# Nanobody mutations against a colicin immunity domain-containing protein

Target, a colicin immunity domain-containing protein from Natrialbaceae: MTEQPVLSKYQEMIRGYLEGEISAPEFSLNYLQEFKGETMTMSDNTYDILQDLFRKADAYCEDPELREKTSDGIGEAELRKAAIDASNKLDRRLEEIE

Starting nanobody binder, numbered sequentially along the chain: QVQLVESGGGLVQAGGSLRLSCAASGYTSNIYAMGWFRQAPGKEREGVAAMKLFTGRTLYADSVKGRFTISRDKGKNTVYLQMDSLKPEDTATYYCAAYALTGRYGTESHWGQGTQVTVSS

Every structure and every gain, loss or tie described here is computed, not measured.

## Round 1

What happens when p.Arg57Ile puts a branched hydrophobic residue in the binder's CDR2?

Result: Predicted affinity is far lower, and the starting design remains the baseline. Arginine lies against target Asp58 and Ala59, forming a salt bridge with the aspartate. Isoleucine yields no reliable model of the complex; it may lack the reach or shape to cover these residues.

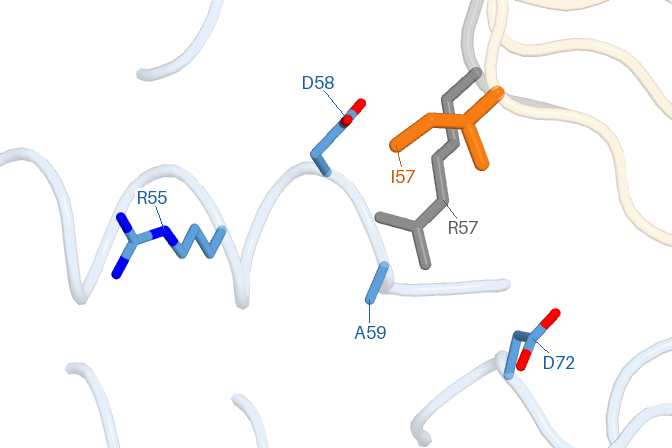
Close-up of p.Arg57Ile, with the old side chain gray, the new one orange, and target Arg55, Asp58, Ala59 and Asp72 blue. The close-ups each come from a single predicted structure, whose polar contacts are dashed; a bond that most other predictions lack is treated as absent in the text.

## Round 2

How does reversing the charge at that position, with p.Arg57Glu, affect the binder?

Result: Predicted affinity is again far lower, so arginine stays. No dependable pose emerges, but a negative charge beside target Asp58 would plausibly replace attraction with repulsion.

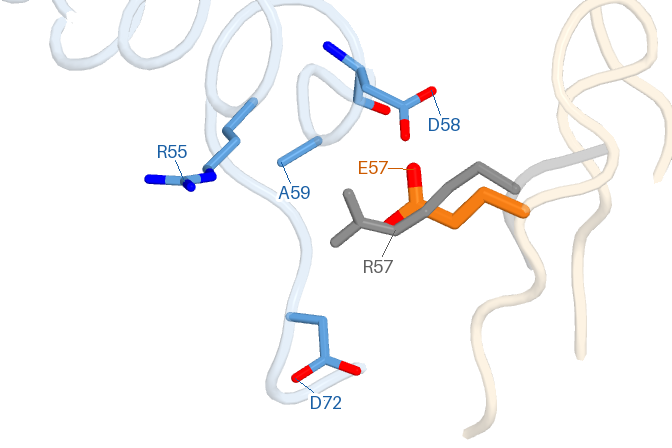
The p.Arg57Glu site with target Arg55, Asp58, Ala59 and Asp72.

## Round 3

What follows when p.Lys52Ile swaps a charged CDR2 side chain for a hydrocarbon?

Result: The mutant has much lower predicted affinity and is dropped. Lysine hydrogen-bonds to the backbone of target Ala57, Asp58 and Tyr60. The mutant cannot be placed with confidence, perhaps because isoleucine's side chain has no donor to offer those backbone carbonyls.

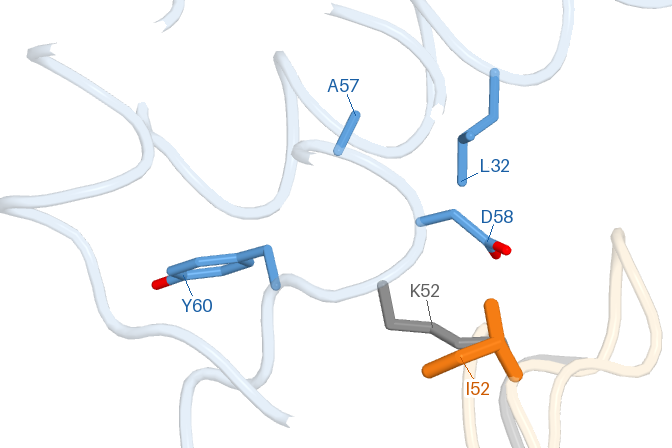
View of p.Lys52Ile with target Leu32, Ala57, Asp58 and Tyr60.

## Round 4

What does removing a methyl group from CDR2, through p.Thr55Ser, do?

Result: Predicted affinity is lower, and threonine is retained. Serine preserves the hydrogen bond to target Asp58 but loses threonine's packing against target Leu32 and Asp58, suggesting that the methyl fills useful space. Binder Phe37 also loses contact with target Leu66.

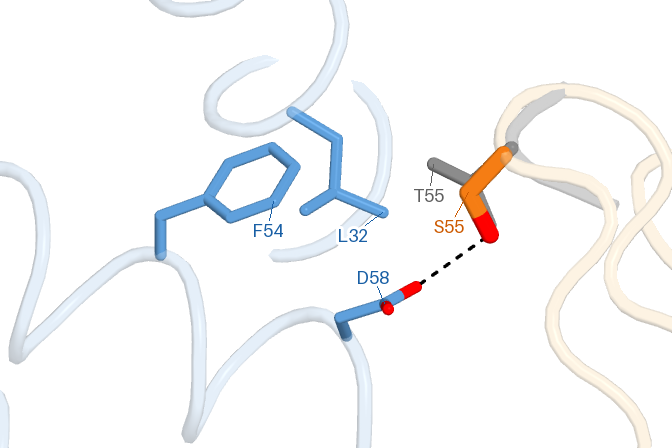
Mutation p.Thr55Ser beside target Leu32, Phe54 and Asp58.

## Round 5

How does a smaller, polar residue fare in CDR2 with p.Leu59Thr?

Result: Predicted affinity is about the same, and the baseline stands. Leucine rests on target Cys61 and Asp72, whereas threonine meets target Leu66 and Thr70. Binder Gly47 and Arg57 gain hydrogen bonds to the target backbone, while binder Phe37 and Ala50 lose contact with target Leu66. The gains and losses may cancel.

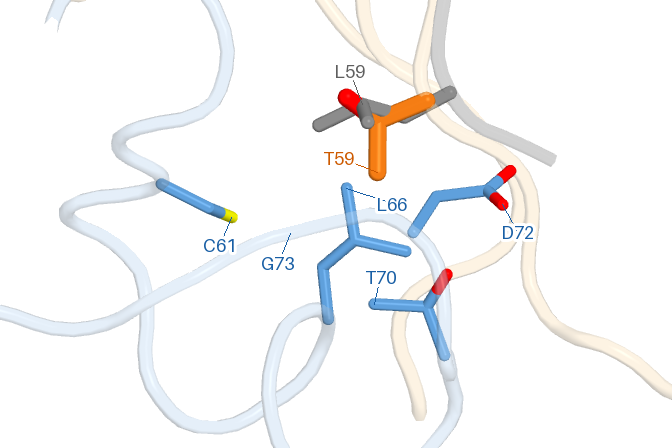
The p.Leu59Thr site among target Cys61, Leu66, Thr70, Asp72 and Gly73.

## Round 6

In CDR3, what is the effect of p.Tyr99Ile?

Result: Predicted affinity comes out lower, so tyrosine stays. Tyrosine both packs against target Asp63 and hydrogen-bonds to it; isoleucine only grazes target Glu62. A hydroxyl suits a carboxylate partner, and losing that pairing probably contributes, although contacts also shift elsewhere.

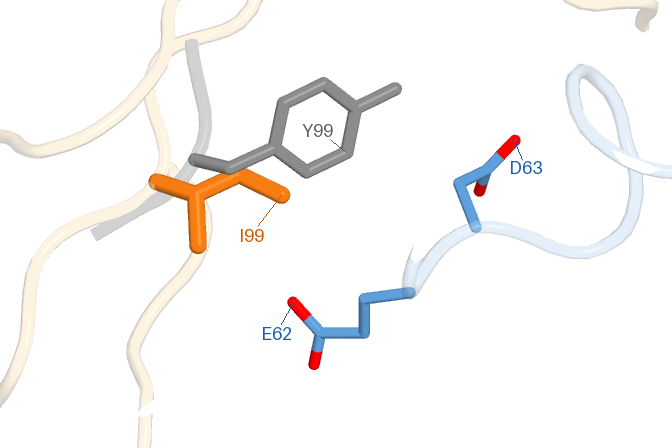
View of p.Tyr99Ile with target Glu62 and Asp63.

## Round 7

What happens when p.Thr55Tyr brings an aromatic ring into CDR2?

Result: Predicted affinity is far lower, and the mutation is discarded. Threonine fits against target Leu32 and Asp58, but tyrosine gives no trustworthy pose. Taken with the serine variant, this suggests a snug site that serine underfills and tyrosine overcrowds.

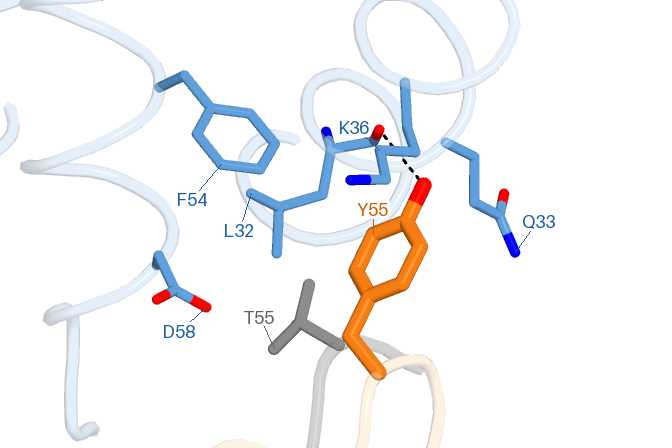
Mutation p.Thr55Tyr with target Leu32, Gln33, Lys36, Phe54 and Asp58.

## Round 8

How does the binder respond to p.Phe54Leu, an aromatic-to-aliphatic exchange in CDR2?

Result: Predicted affinity is higher, and this mutant becomes the baseline. Leucine keeps phenylalanine's contacts with Leu32, Gln33 and Lys36 on a target helix but gives up target Leu29, which binder Leu101 now touches. Binder Leu59 also reaches target Gly73. The smaller hydrophobic residue may let the surrounding loops settle more comfortably.

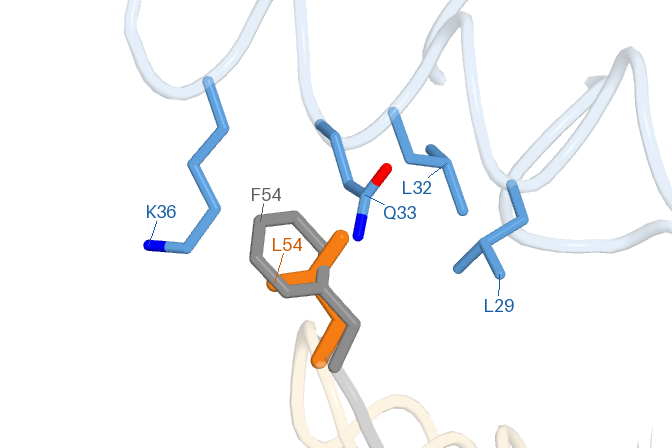
The p.Phe54Leu site with target Leu29, Leu32, Gln33 and Lys36.

## Round 9

What does removing a CDR3 hydroxyl with p.Tyr105Phe do?

Result: Predicted affinity is essentially unchanged, so tyrosine remains. In the current baseline it only brushes target Gly20, Glu21, Ser23 and Glu26. Phenylalanine settles against target Glu21 and Ile22, but binder Arg104 loses its contacts with that glutamate, possibly an even trade.

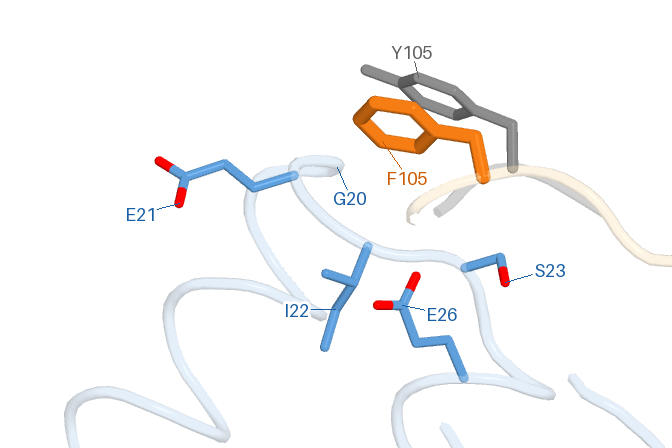
View of p.Tyr105Phe with target Gly20, Glu21, Ile22, Ser23 and Glu26.

## Round 10

Next door in CDR3, how does p.Arg104Phe compare with the baseline?

Result: The two have similar predicted affinity, and the baseline is kept. Arginine lies against target Glu21 and Ile22, hydrogen-bonds to the Glu21 backbone, and bonds through its own backbone to target Ser23. Phenylalanine merely skims target Glu26, so arginine's contacts appear to add little net benefit.

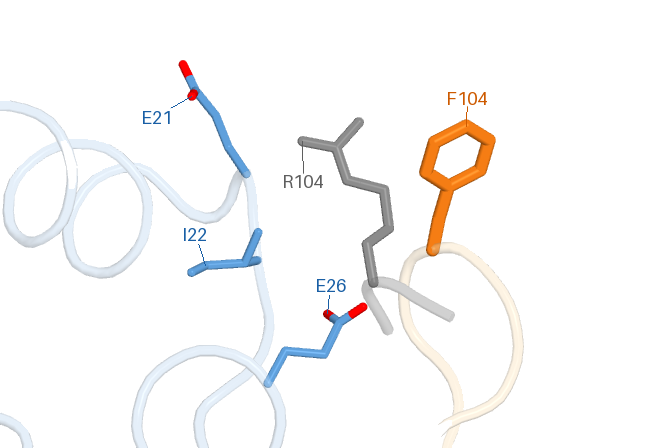
Mutation p.Arg104Phe with target Glu21, Ile22 and Glu26.

## Round 11

What about a flexible, uncharged side chain there, with p.Arg104Met?

Result: Predicted affinity stays about level, and the mutation is not adopted. Methionine gives up arginine's contacts with target Glu21, Ile22 and Ser23 and makes no consistent replacement, which suggests a peripheral position.

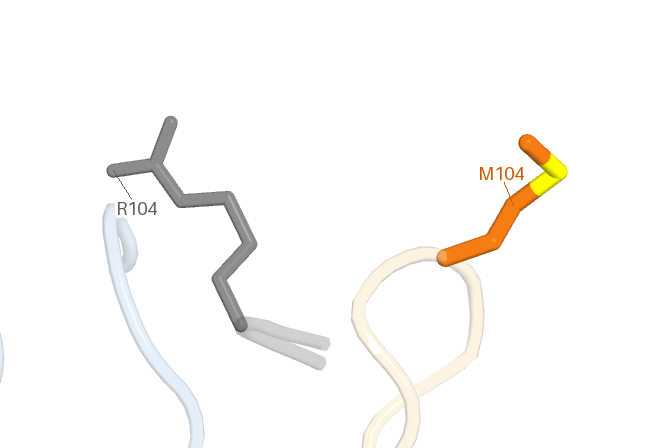
Close-up of p.Arg104Met, with the old binder laid onto the new pose and no target residue near enough to draw.

## Round 12

What follows when p.Leu54Lys adds a positive charge to CDR2?

Result: Predicted affinity is much lower, so leucine stays. Its packing against target Leu32, Gln33 and Lys36 gives way to just a hydrogen bond from the new residue's backbone to target Lys36. Binder Phe37, Asp62 and Arg104 also lose contacts. Lost hydrophobic packing and a like charge near the target lysine are plausible causes.

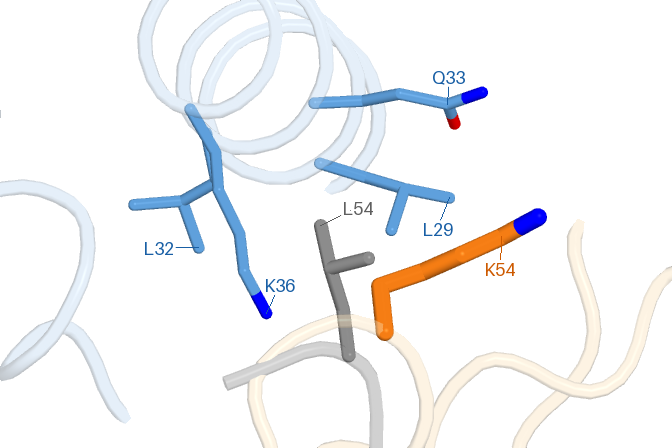
The p.Leu54Lys site with target Leu29, Leu32, Gln33 and Lys36.

## Round 13

How does the charge-preserving CDR3 mutation p.Arg104Lys fare?

Result: There is no appreciable change in predicted affinity, and the baseline holds. Lysine trades arginine's contacts with target Glu21, Ile22 and Ser23 for a faint touch on target Glu26. Like phenylalanine and methionine, it points to a tolerant position.

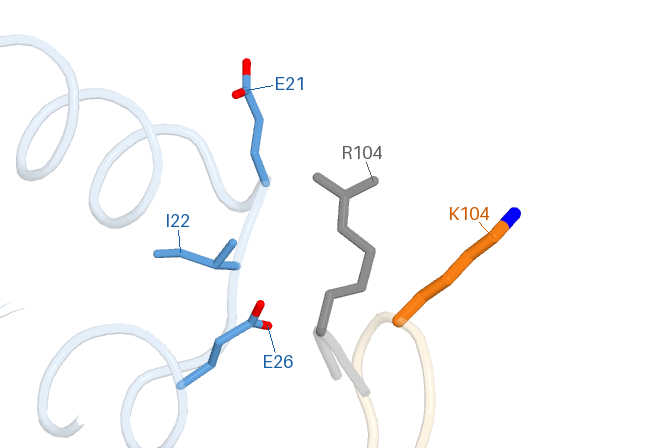
View of p.Arg104Lys with target Glu21, Ile22 and Glu26.

## Round 14

Back in CDR2, what is the effect of p.Arg57Tyr?

Result: Predicted affinity is higher, and the mutation joins p.Phe54Leu in the baseline. Tyrosine loses the salt bridge but still lies against target Asp58 and Ala59. Among other shifts, binder Gly47 gains a backbone hydrogen bond with target Glu65, and binder Phe37 and Leu59 reach target Asp63 and Leu66, respectively. Positive charge therefore seems dispensable here. Arginine and tyrosine both offer long reach and a broad, flat group, a combination that isoleucine and glutamate lack and that may be what counts.

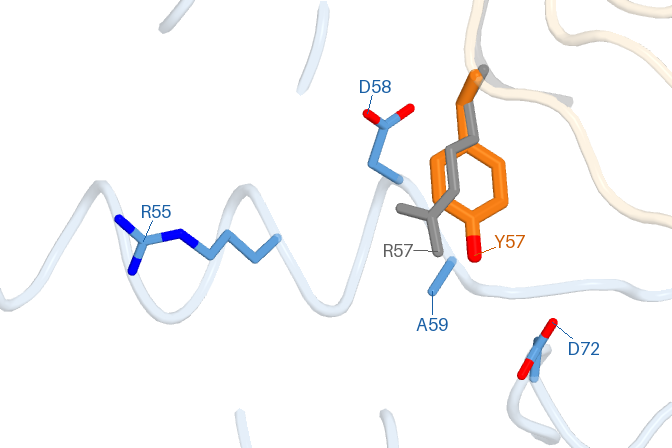
Mutation p.Arg57Tyr with target Arg55, Asp58, Ala59 and Asp72.

## Round 15

What happens when p.Leu101Asn places a polar amide in CDR3?

Result: The mutant has higher predicted affinity and becomes the baseline. Leucine contacts target Pro25, Glu26 and Leu29; asparagine keeps only the last, while binder Tyr32 gains packing against target Glu62. The contacts do not clearly explain the improvement, though a polar residue may sit more easily near the target's acidic Glu26.

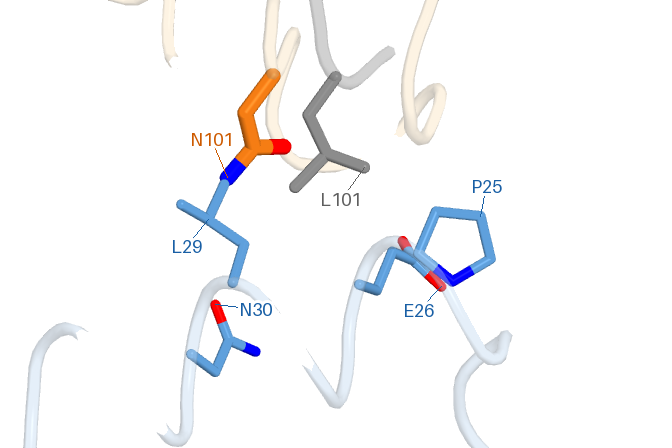
The p.Leu101Asn site with target Pro25, Glu26, Leu29 and Asn30.

## Round 16

In CDR1, how does p.Tyr32Leu affect the design?

Result: Predicted affinity is lower, and tyrosine is retained. Leucine still touches target Leu29 but loses both the packing and the hydrogen bond with target Glu62. Tyrosine's length and hydroxyl probably let it serve a hydrophobic and an acidic neighbor at once.

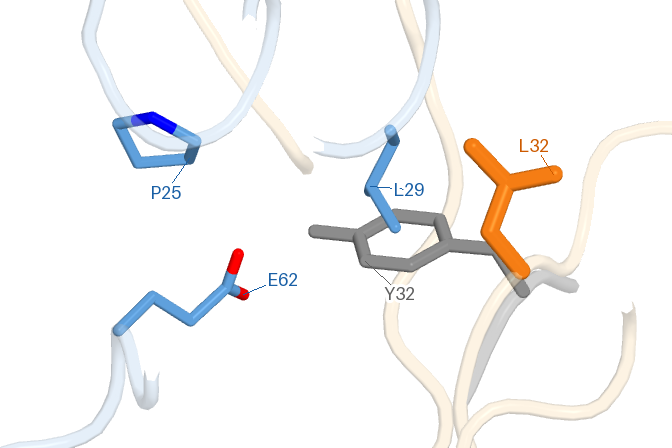
View of p.Tyr32Leu with target Pro25, Leu29 and Glu62.

## The final design

The best design overall carries p.Phe54Leu/p.Arg57Tyr/p.Leu101Asn. Its predicted affinity is far higher than the starting nanobody's, and its interface is modelled with confidence.

Final sequence: QVQLVESGGGLVQAGGSLRLSCAASGYTSNIYAMGWFRQAPGKEREGVAAMKLLTGYTLYADSVKGRFTISRDKGKNTVYLQMDSLKPEDTATYYCAAYANTGRYGTESHWGQGTQVTVSS

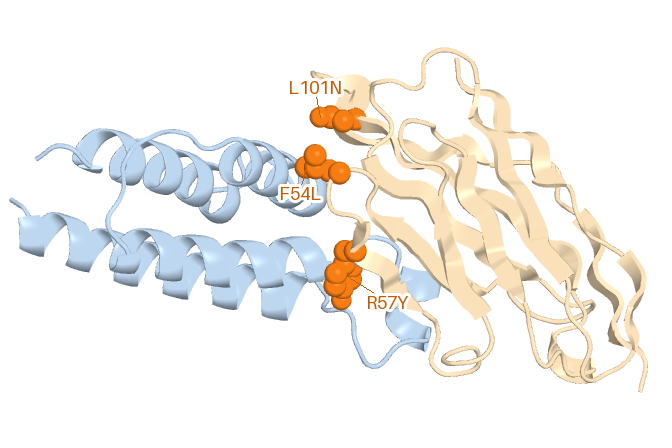
The whole final complex, with the target pale blue, the binder pale orange, and side chains that differ from the start as orange spheres.

## What this target wants from a binder

The predictions favor a closely fitted CDR2 around target Leu32 and Asp58. On the binder, that means Lys52 to donate hydrogen bonds to the target backbone, a medium-sized hydrophobic Leu54, a compact Thr55 with both hydroxyl and methyl, and a long, flat side chain at position 57, preferably tyrosine.

Beyond CDR2, they favor binder Tyr32 and Tyr99 as hydrogen-bond partners for target Glu62 and Asp63, and asparagine over leucine at binder position 101. Binder framework residues Arg45, Glu46 and Lys65 form modelled salt bridges with target Glu65, Lys69 and Asp72, respectively, though no round tests them. Binder positions 59, 104 and 105 tolerate the replacements tried.

The changes to avoid in the binder, according to the predictions, are isoleucine at 52, lysine at 54, serine or tyrosine at 55, isoleucine or glutamate at 57, and aliphatic replacements for the tyrosines at 32 and 99.